The target is a PBP family phospholipid-binding protein from Halanaerobium saccharolyticum.

Target sequence: MCAERADLKIISDFSYDNQVDSRYTAIGENISPPLRIENLDEDADTLAIVLNDADAEIERTTHWLIWNIPAVIDNIQGNIPMNLKKVPELDGAYQGKNDFGDIGYRGPALASSTFEKPHTYRLIVYVLDQAIELEPGAGEKELLEAMKGKIIQKGFLSGNYQP

Starting minibinder, the first reference: NRRARIKKLLADAWIVLRRILKKVKDPELRKIIRELIKVIRKLYRGSPGDDFMKLRKLYEAFKAEAGKVGDEEAQEDVREFYSLVEKLLKAQ

Computed backbone of the complex, before any changes:
Amino acid sequence: MCAERADLKIISDFSYDNQVDSRYTAIGENISPPLRIENLDEDADTLAIVLNDADAEIERTTHWLIWNIPAVIDNIQGNIPMNLKKVPELDGAYQGKNDFGDIGYRGPALASSTFEKPHTYRLIVYVLDQAIELEPGAGEKELLEAMKGKIIQKGFLSGNYQP
Amino acid sequence: NRRARIKKLLADAWIVLRRILKKVKDPELRKIIRELIKVIRKLYRGSPGDDFMKLRKLYEAFKAEAGKVGDEEAQEDVREFYSLVEKLLKAQ
């Protein structure tokens, strides 16, 4: 029998009743949510976090990218500083460029095409068995490519947002 | 402040131990390293009690077996681990 890795458990107040909490939206406080990660595999070495808008009209829109968080840090504080490529509180974890042109977190935001239905935002956590070599300021496509073959667990939370 | 410094030292020690573990083949030393990783993670999360005593005991066991780490690069990691633990035990 192949050993199965435990299902990753992600605990966050990012959403309640399937709705994004206003604190984490662009017109609210526009801060990253805190996360607590449970059931990390014993081989876990680093964490990566991606927030994206799965319902963006043209392409998936990336709101937050952060990687190389040491897996010992399984309780991640909210409000990770914007414009900070290397995050000291997370032992030098790197932040990427969101699709709004900034380094760091941008909360769910208004778009003209979203007025007819809510968009589903996914806060995705990847657990890797190694650190990845990827310069800060990279985008989501580069991050996903750099993680190939290194991901050992994955989980996510969803929340809806409609301005 | 002291709590933030202790947490940073614990995280650094955890990272260095994982590097050592990847380079060690000896089963007894690997067992000691895995126990150290577990207790350091508990201390990082703020677990009270006698976990620092357990850390000290495991650290002494590690030092007794560290001669089995033959790789030069791994020996640099071992020296870094010693420095981190000594600072940690002093700071508590």
């Amino acid at each position: 029998m192949c050993a199965e890795r435990a299902d990753l458990k992600i605990i966050s107040d990012f959403s309640y009743d399937n709705q994004v909490d206003s604190r984490y939206t662009a017109i609210g406080e526009n801060i990253s949510p805190p996360l607590r990660i449970e059931n990390l595999d014993e081989d876990a070495d680093t964490l990566a976090i991606v927030l994206n808008d799965a319902d963006a009209e043209i392409e998936r829109t990336t709101h937050w990218l952060i990687w190389n968080i040491p897996a010992v840090i399984d309780n991640i504080q909210g409000n990770i500083p914007m414009n900070l490529k290397k995050v000291p509180e997370l032992d030098g974890a790197y932040q990427g460029k969101n699709d709004f042109g900034d380094i760091g977190y941008r909360g769910p935001a208004l778009a003209s095409s979203t007025f007819e239905k809510p968009h589903t935002y996914r806060l995705i956590v990847y657990v890797l068995d190694q650190a990845i070599e990827l310069e800060p300021g990279a985008g989501e496509k580069e991050l996903l490519e750099a993680m190939k073959g290194k991901i050992i667990q994955k989980g996510f939370l969803s929340g809806n947002y409609q301005p | 402040n002291r709590r933030a410094r202790i947490k940073k030292l614990l995280a650094d020690a955890w990272i260095v131990l994982r590097r050592i573990l990847k380079k060690v083949k000896d089963p007894e030393l690997r067992k000691i390293i895995r126990e150290l990783i577990k207790v350091i993670r508990k201390l990082y999360r703020g677990s009270p009690g006698d976990d620092f005593m357990k850390l000290r005991k495991l650290y002494e066991a590690f030092k007794a077996e560290a001669g089995k780490v033959g790789d030069e690069e791994a020996q640099e990691d071992v020296r870094e681990f010693y420095s981190l633990v000594e600072k940690l035990l002093k700071a508590q």

All structures and effects on binding described here are computational predictions, not measurements.

Trial 1 substitutes A to T at position 11, D to R at position 12 and F to L at position 81. Binder A11, in helix 1, grazes target V72, D12 lies near the like-charged target D91, and F81, in helix 4, makes no lasting contact. With these substitutions, the binder is expected to bind much more tightly, and it becomes the reference. T11 packs against target P70, V72, I73 and D91, and R12 forms a salt bridge with D91, while L81 stays off the interface. Binder K8 and K22 lose their salt bridges. Fuller packing and the replacement of repulsion by attraction probably help, although neither is tested alone.

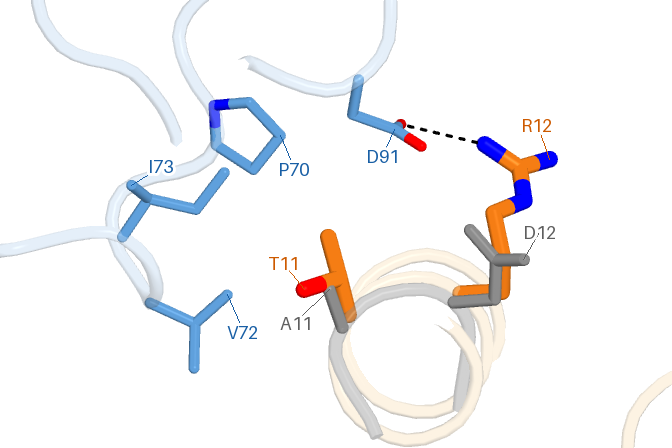
A to T at position 11 and D to R at position 12 beside target P70, V72, I73 and D91, with old side chains gray, new ones orange and target residues blue. The close-ups each come from a single predicted structure, whose polar contacts are dashed; the text goes by what most predictions agree on, which may be fewer bonds.

Trial 2 substitutes W to F at position 14, where the helix 1 tryptophan rests on target D45, A71 and V72. The substitution appears favorable to predicted binding and is carried forward. F14 keeps those contacts and adds target P70. Binder K22 and R34 gain salt bridges with target D45 and D43, R18 trades a backbone hydrogen bond from target E42 to D129, and R41 loses its bridge to target D74. The smaller ring may fit better and let neighboring side chains settle.

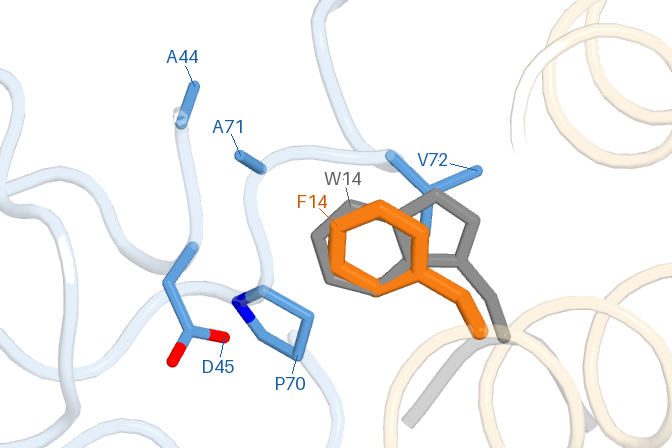
W to F at position 14, with target D45, P70, A71 and V72.

Trial 3 substitutes K to R at position 38, P to Y at position 48 and G to D at position 49. These sites, in helix 2, a loop and helix 3, have no stable target contact. If the changes are made, the binder is predicted to bind about equally well, so the reference stands. R38 forms a salt bridge with target E42, while Y48 and D49 remain unengaged. The added bridge may be too exposed to water to contribute much.

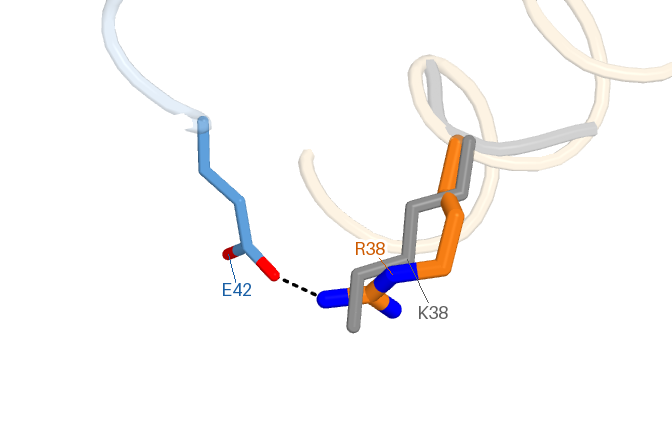
K to R at position 38, with target E42.

Trial 4 substitutes F to V at position 14, K to N at position 22 and R to N at position 45. Binder F14 lies against target D45, P70, A71 and V72, while K22 and R45 pair with target D45 and D74. The variant is expected to bind far less tightly and is discarded. No reliable binding arrangement emerges. Losing both the ring and two positive charges facing an acidic surface could account for this.

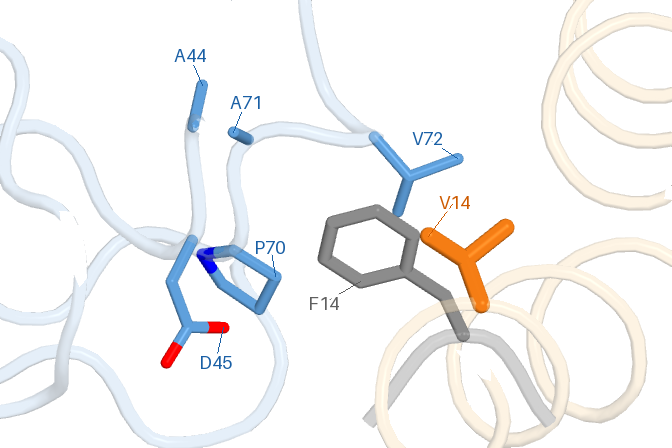
F to V at position 14, with target D45, P70, A71 and V72.

Trial 5 substitutes F to W at position 14, R to Y at position 34 and Y to L at position 44. Binder F14 occupies its patch around target A71, and in helix 2, R34 pairs with target D43 and Y44 covers target V72 and I73. The combination appears strongly unfavorable to modelled binding and is rejected. W14 loses target P70, Y34 has no steady partner, and L44 reaches only V72. Binder R18 and R41 also lose hydrogen bonds to target D129 and A44. Undoing trial 2 probably explains part of the decline.

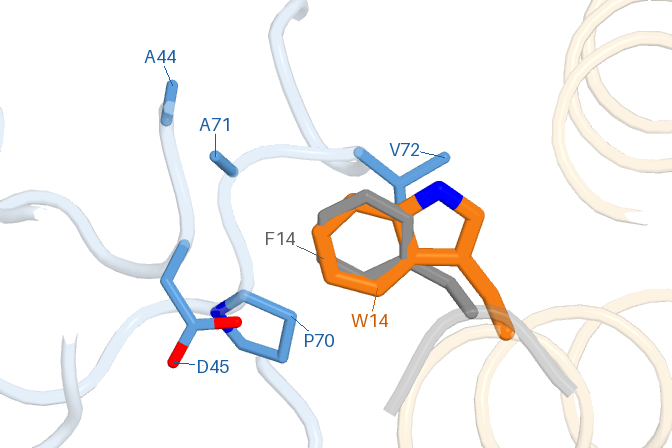
F to W at position 14, with target D45, P70, A71 and V72.

Trial 6 substitutes F to L at position 14, R to A at position 18 and R to L at position 34. Between the F14 patch and the R34 bridge to target D43, binder R18 pairs with target D45 and hydrogen bonds to the backbone of target D43 and D129. With these changes, the binder is predicted to bind worse, and the reference is kept. The binder docks differently, with L14 and A18 touching only target V72 and L34 disengaged. The aliphatic side chains cannot supply the polar bonds that plausibly hold the original orientation.

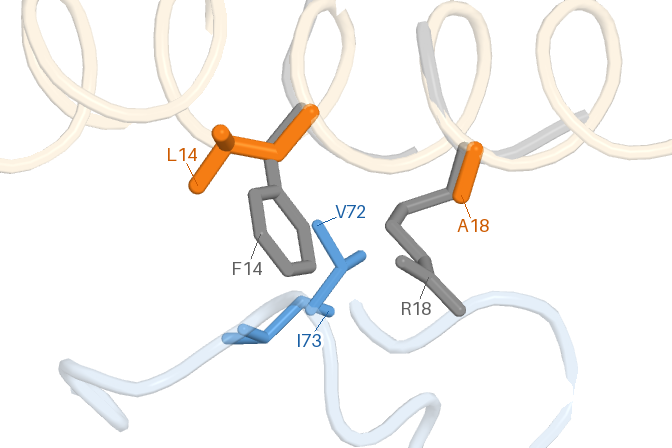
F to L at position 14 and R to A at position 18, with target V72 and I73 and the old binder laid onto the new pose.

Trial 7 substitutes F to W at position 14, K to A at position 22 and L to F at position 55. Binder F14 and K22 both contact target D45, whereas L55, in helix 3, is off the interface. The binder is expected to bind much less tightly, and the changes are dropped. W14 retains all the ring's contacts, including target P70, but A22 and F55 make none. Binder R41 regains target D74 but loses A44. As in trial 5, R18 loses target D129 and position 34 loses D43, suggesting that the bulkier ring disturbs the surrounding polar network.

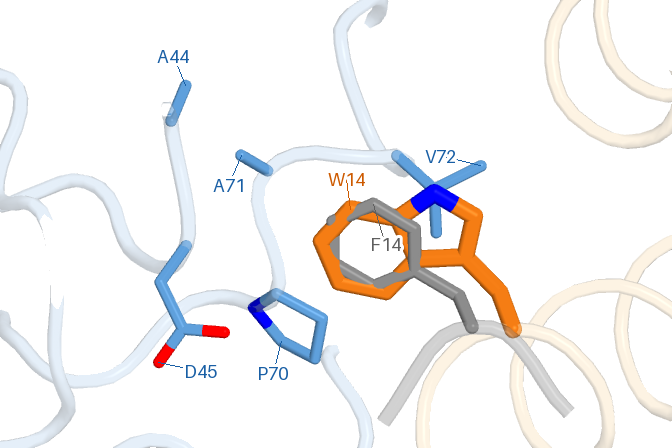
F to W at position 14, with target D45, P70, A71 and V72.

Trial 8 substitutes F to Y at position 14, R to H at position 18 and I to Q at position 40. Binder F14 and R18 both engage target D45, while I40, in helix 2, only brushes target V72. The set seems highly unfavorable to predicted binding and is not adopted. The model finds no dependable placement for the binder. Histidine lacks arginine's reach and steady charge, and the added polar groups may suit the hydrophobic patch poorly, but these effects cannot be separated.

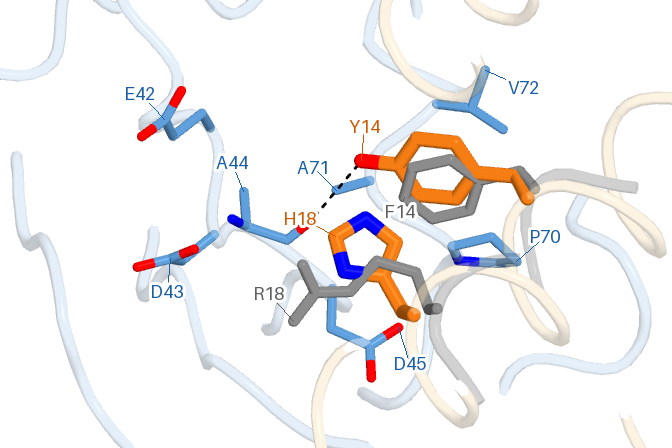
F to Y at position 14 and R to H at position 18, with target D43, D45, P70, A71 and V72.

Trial 9 substitutes F to K at position 14, R to K at position 18 and R to E at position 41. Alongside the contacts of F14 and R18 around target D45, binder R41, in helix 2, hydrogen bonds to the backbone of target A44 and A71. If these substitutions are made, predicted binding is far worse, so the reference remains. In a different pose, both lysines pair with target D74, K14 bonds to the target V72 backbone, and E41 has no partner. The new salt bridges apparently cannot replace the ring packing and arginine hydrogen bonds.

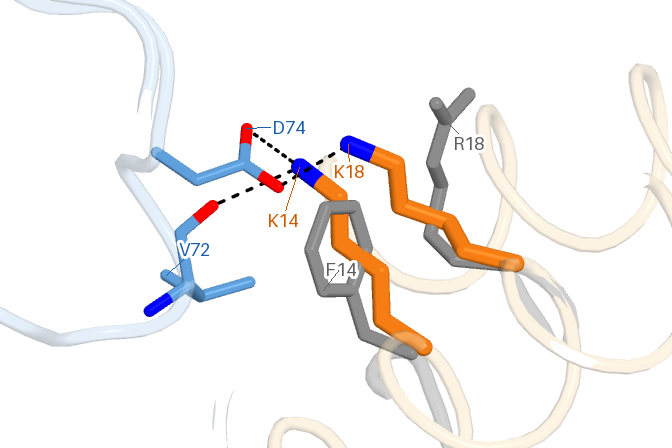
F to K at position 14 and R to K at position 18, with target V72 and D74 and the old binder laid onto the new pose.

Trial 10 substitutes K to R at position 22, R to E at position 34 and R to M at position 41. These binder residues engage target D45, D43 and the backbone of A44 and A71, respectively. The variant is expected to bind much less tightly and is set aside. R22 preserves its bridge and binder K38 gains one with target E42, but E34 is unpaired and M41 only leans on target V72. Lost hydrogen bonds and a negative charge near an acidic loop are likely costs.

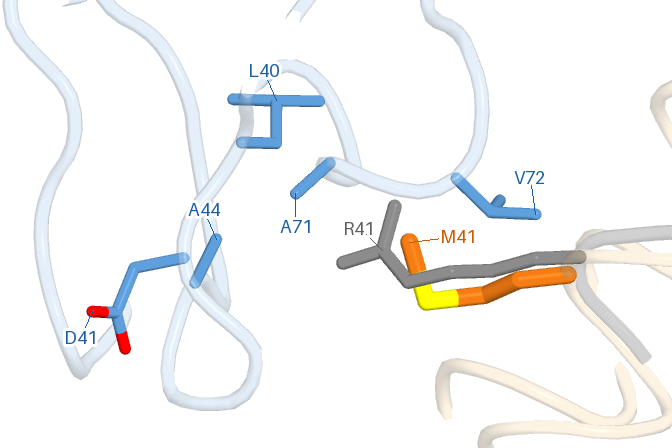
R to M at position 41, with target A44, A71 and V72.

Trial 11 substitutes K to R at position 22, R to K at position 41 and Y to R at position 44. Binder K22 pairs with target D45, R41 bonds to the target backbone, and Y44 rests on target V72 and I73. The combination appears very unfavorable to computed binding and is rejected. R22 and R44 keep their predecessors' partners, but K41 only skims target D41, E42 and V72. Charge alone may be insufficient at position 41, and arginine may cover a hydrophobic surface less well than tyrosine.

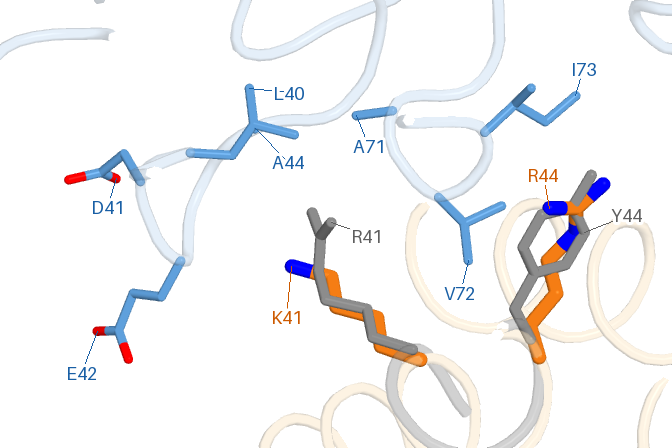
R to K at position 41 and Y to R at position 44, with target A44, A71, V72 and I73.

Trial 12 substitutes K to V at position 42, a helix 2 site without lasting target contact. The binder is predicted to bind about equally well, and the reference is unchanged. V42 is also unengaged, which probably explains the tolerance.

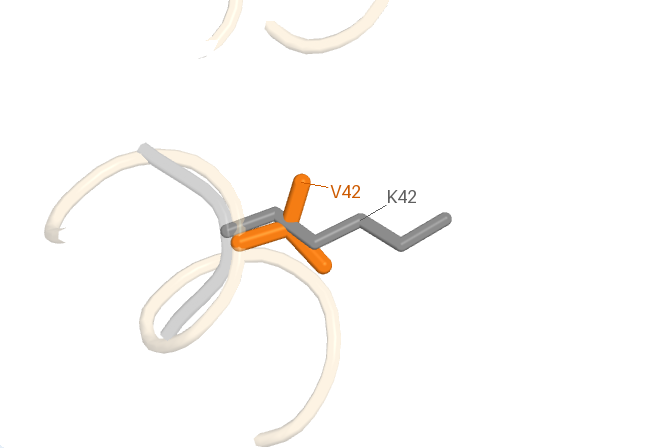
K to V at position 42, with no target residue close enough to draw.

Trial 13 substitutes G to D at position 49, where the glycine is off the interface. The binder is expected to bind about as tightly, and the reference stays. Binder D49 finds no partner, so its charge presumably faces solvent.

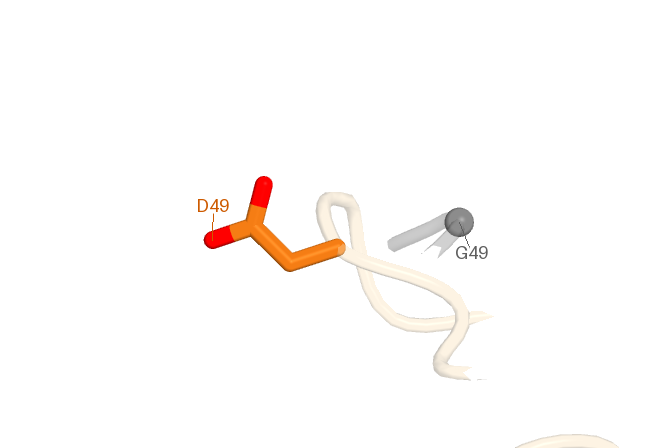
G to D at position 49, with the old binder laid onto the new pose and no target residue close enough to draw.

Trial 14 substitutes F to I at position 14, where the ring contacts target D45, P70, A71 and V72. The substitution seems strongly unfavorable to predicted binding and is discarded. No credible complex is obtained. This single change shows that hydrophobicity alone is insufficient here, probably because a branched side chain cannot reproduce the ring's flat surface.

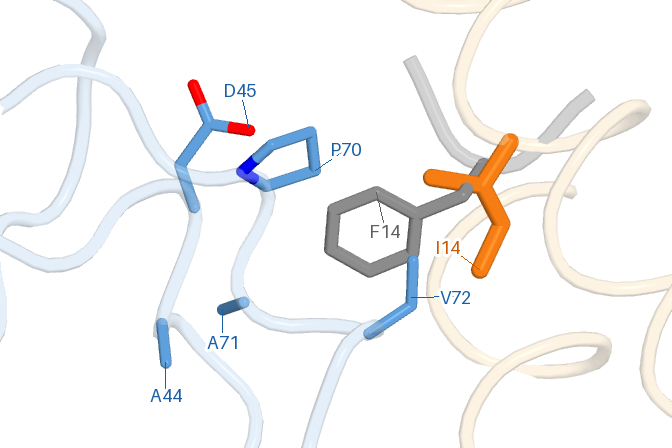
F to I at position 14, with target D45, P70, A71 and V72.

Trial 15 substitutes K to Q at position 54, a helix 3 residue with no stable target contact. If it is made, predicted binding is about the same, so the reference is retained. Q54 remains off the interface. Binder R41 exchanges its hydrogen bond to target A44 for packing against L40, apparently at little cost.

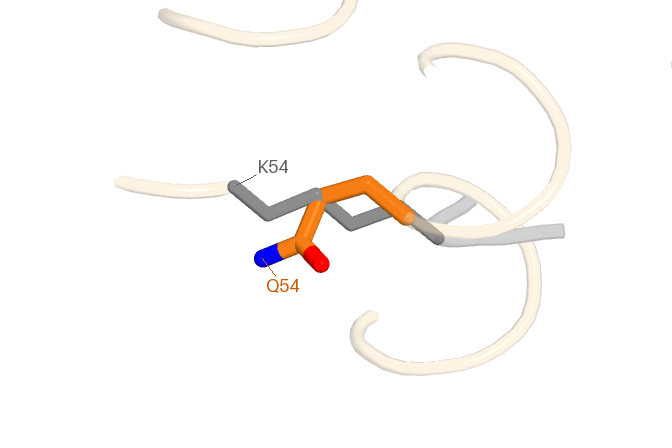
K to Q at position 54, with no target residue close enough to draw.

Trial 16 substitutes I to V at position 15, P to Y at position 48 and G to D at position 49. Binder I15, in helix 1, touches target P70, while the other two make no steady contact. With these substitutions, the binder is expected to bind more tightly, and it becomes the reference. V15 still touches P70, Y48 and D49 stay unengaged, and binder R41 loses its bond to target A44. Trials 3 and 13 hint that valine is responsible, but it is not tested alone, and the contacts do not explain the gain.

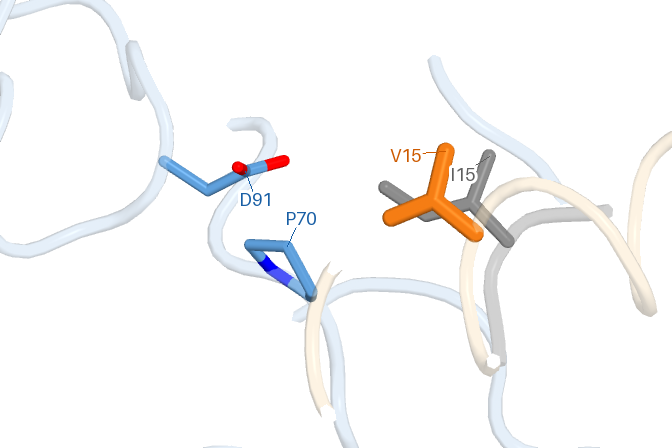
I to V at position 15, with target P70 and D91.

This design, combining trials 1, 2 and 16, is the best overall, with a confidently modelled interface and much stronger predicted binding than the start.

Final sequence: NRRARIKKLLTRAFVVLRRILKKVKDPELRKIIRELIKVIRKLYRGSYDDDFMKLRKLYEAFKAEAGKVGDEEAQEDVRELYSLVEKLLKAQ

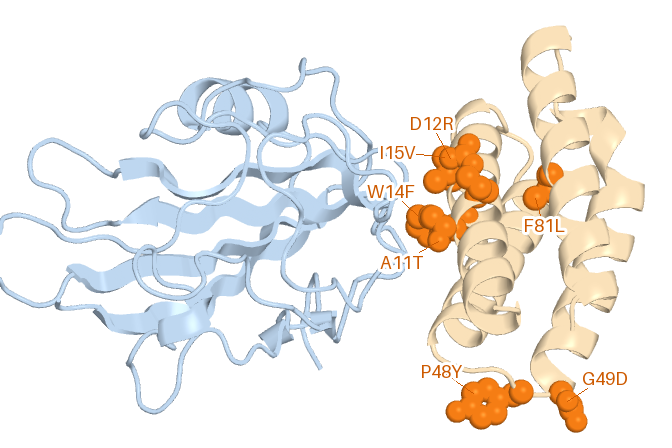
The final complex, with the target pale blue, the binder pale orange and side chains that differ from the start as orange spheres.

The predictions favor a binder that covers the target's hydrophobic stretch from P70 to I73 and surrounds it with positive charge. Phenylalanine at binder position 14 has the clearest support, outperforming tryptophan and isoleucine in single substitutions. T11, V15 and Y44 complete the packing.

Around that patch, the favored design places R12 against target D91, R18 and K22 against target D45, R34 against target D43 and K38 against target E42. Binder R18 and R41 also hydrogen bond to the target backbone, R41 finally at L40 and D41. Support for these residues comes from contacts and combined substitutions, so their individual contributions are uncertain.

The predictions argue against aliphatic or bulkier residues at position 14, acidic residues facing the target's carboxylates, and replacing the arginines at positions 18, 34 and 41. Binder positions 42, 49 and 54 tolerate the substitutions tried, but these alone bring no expected gain.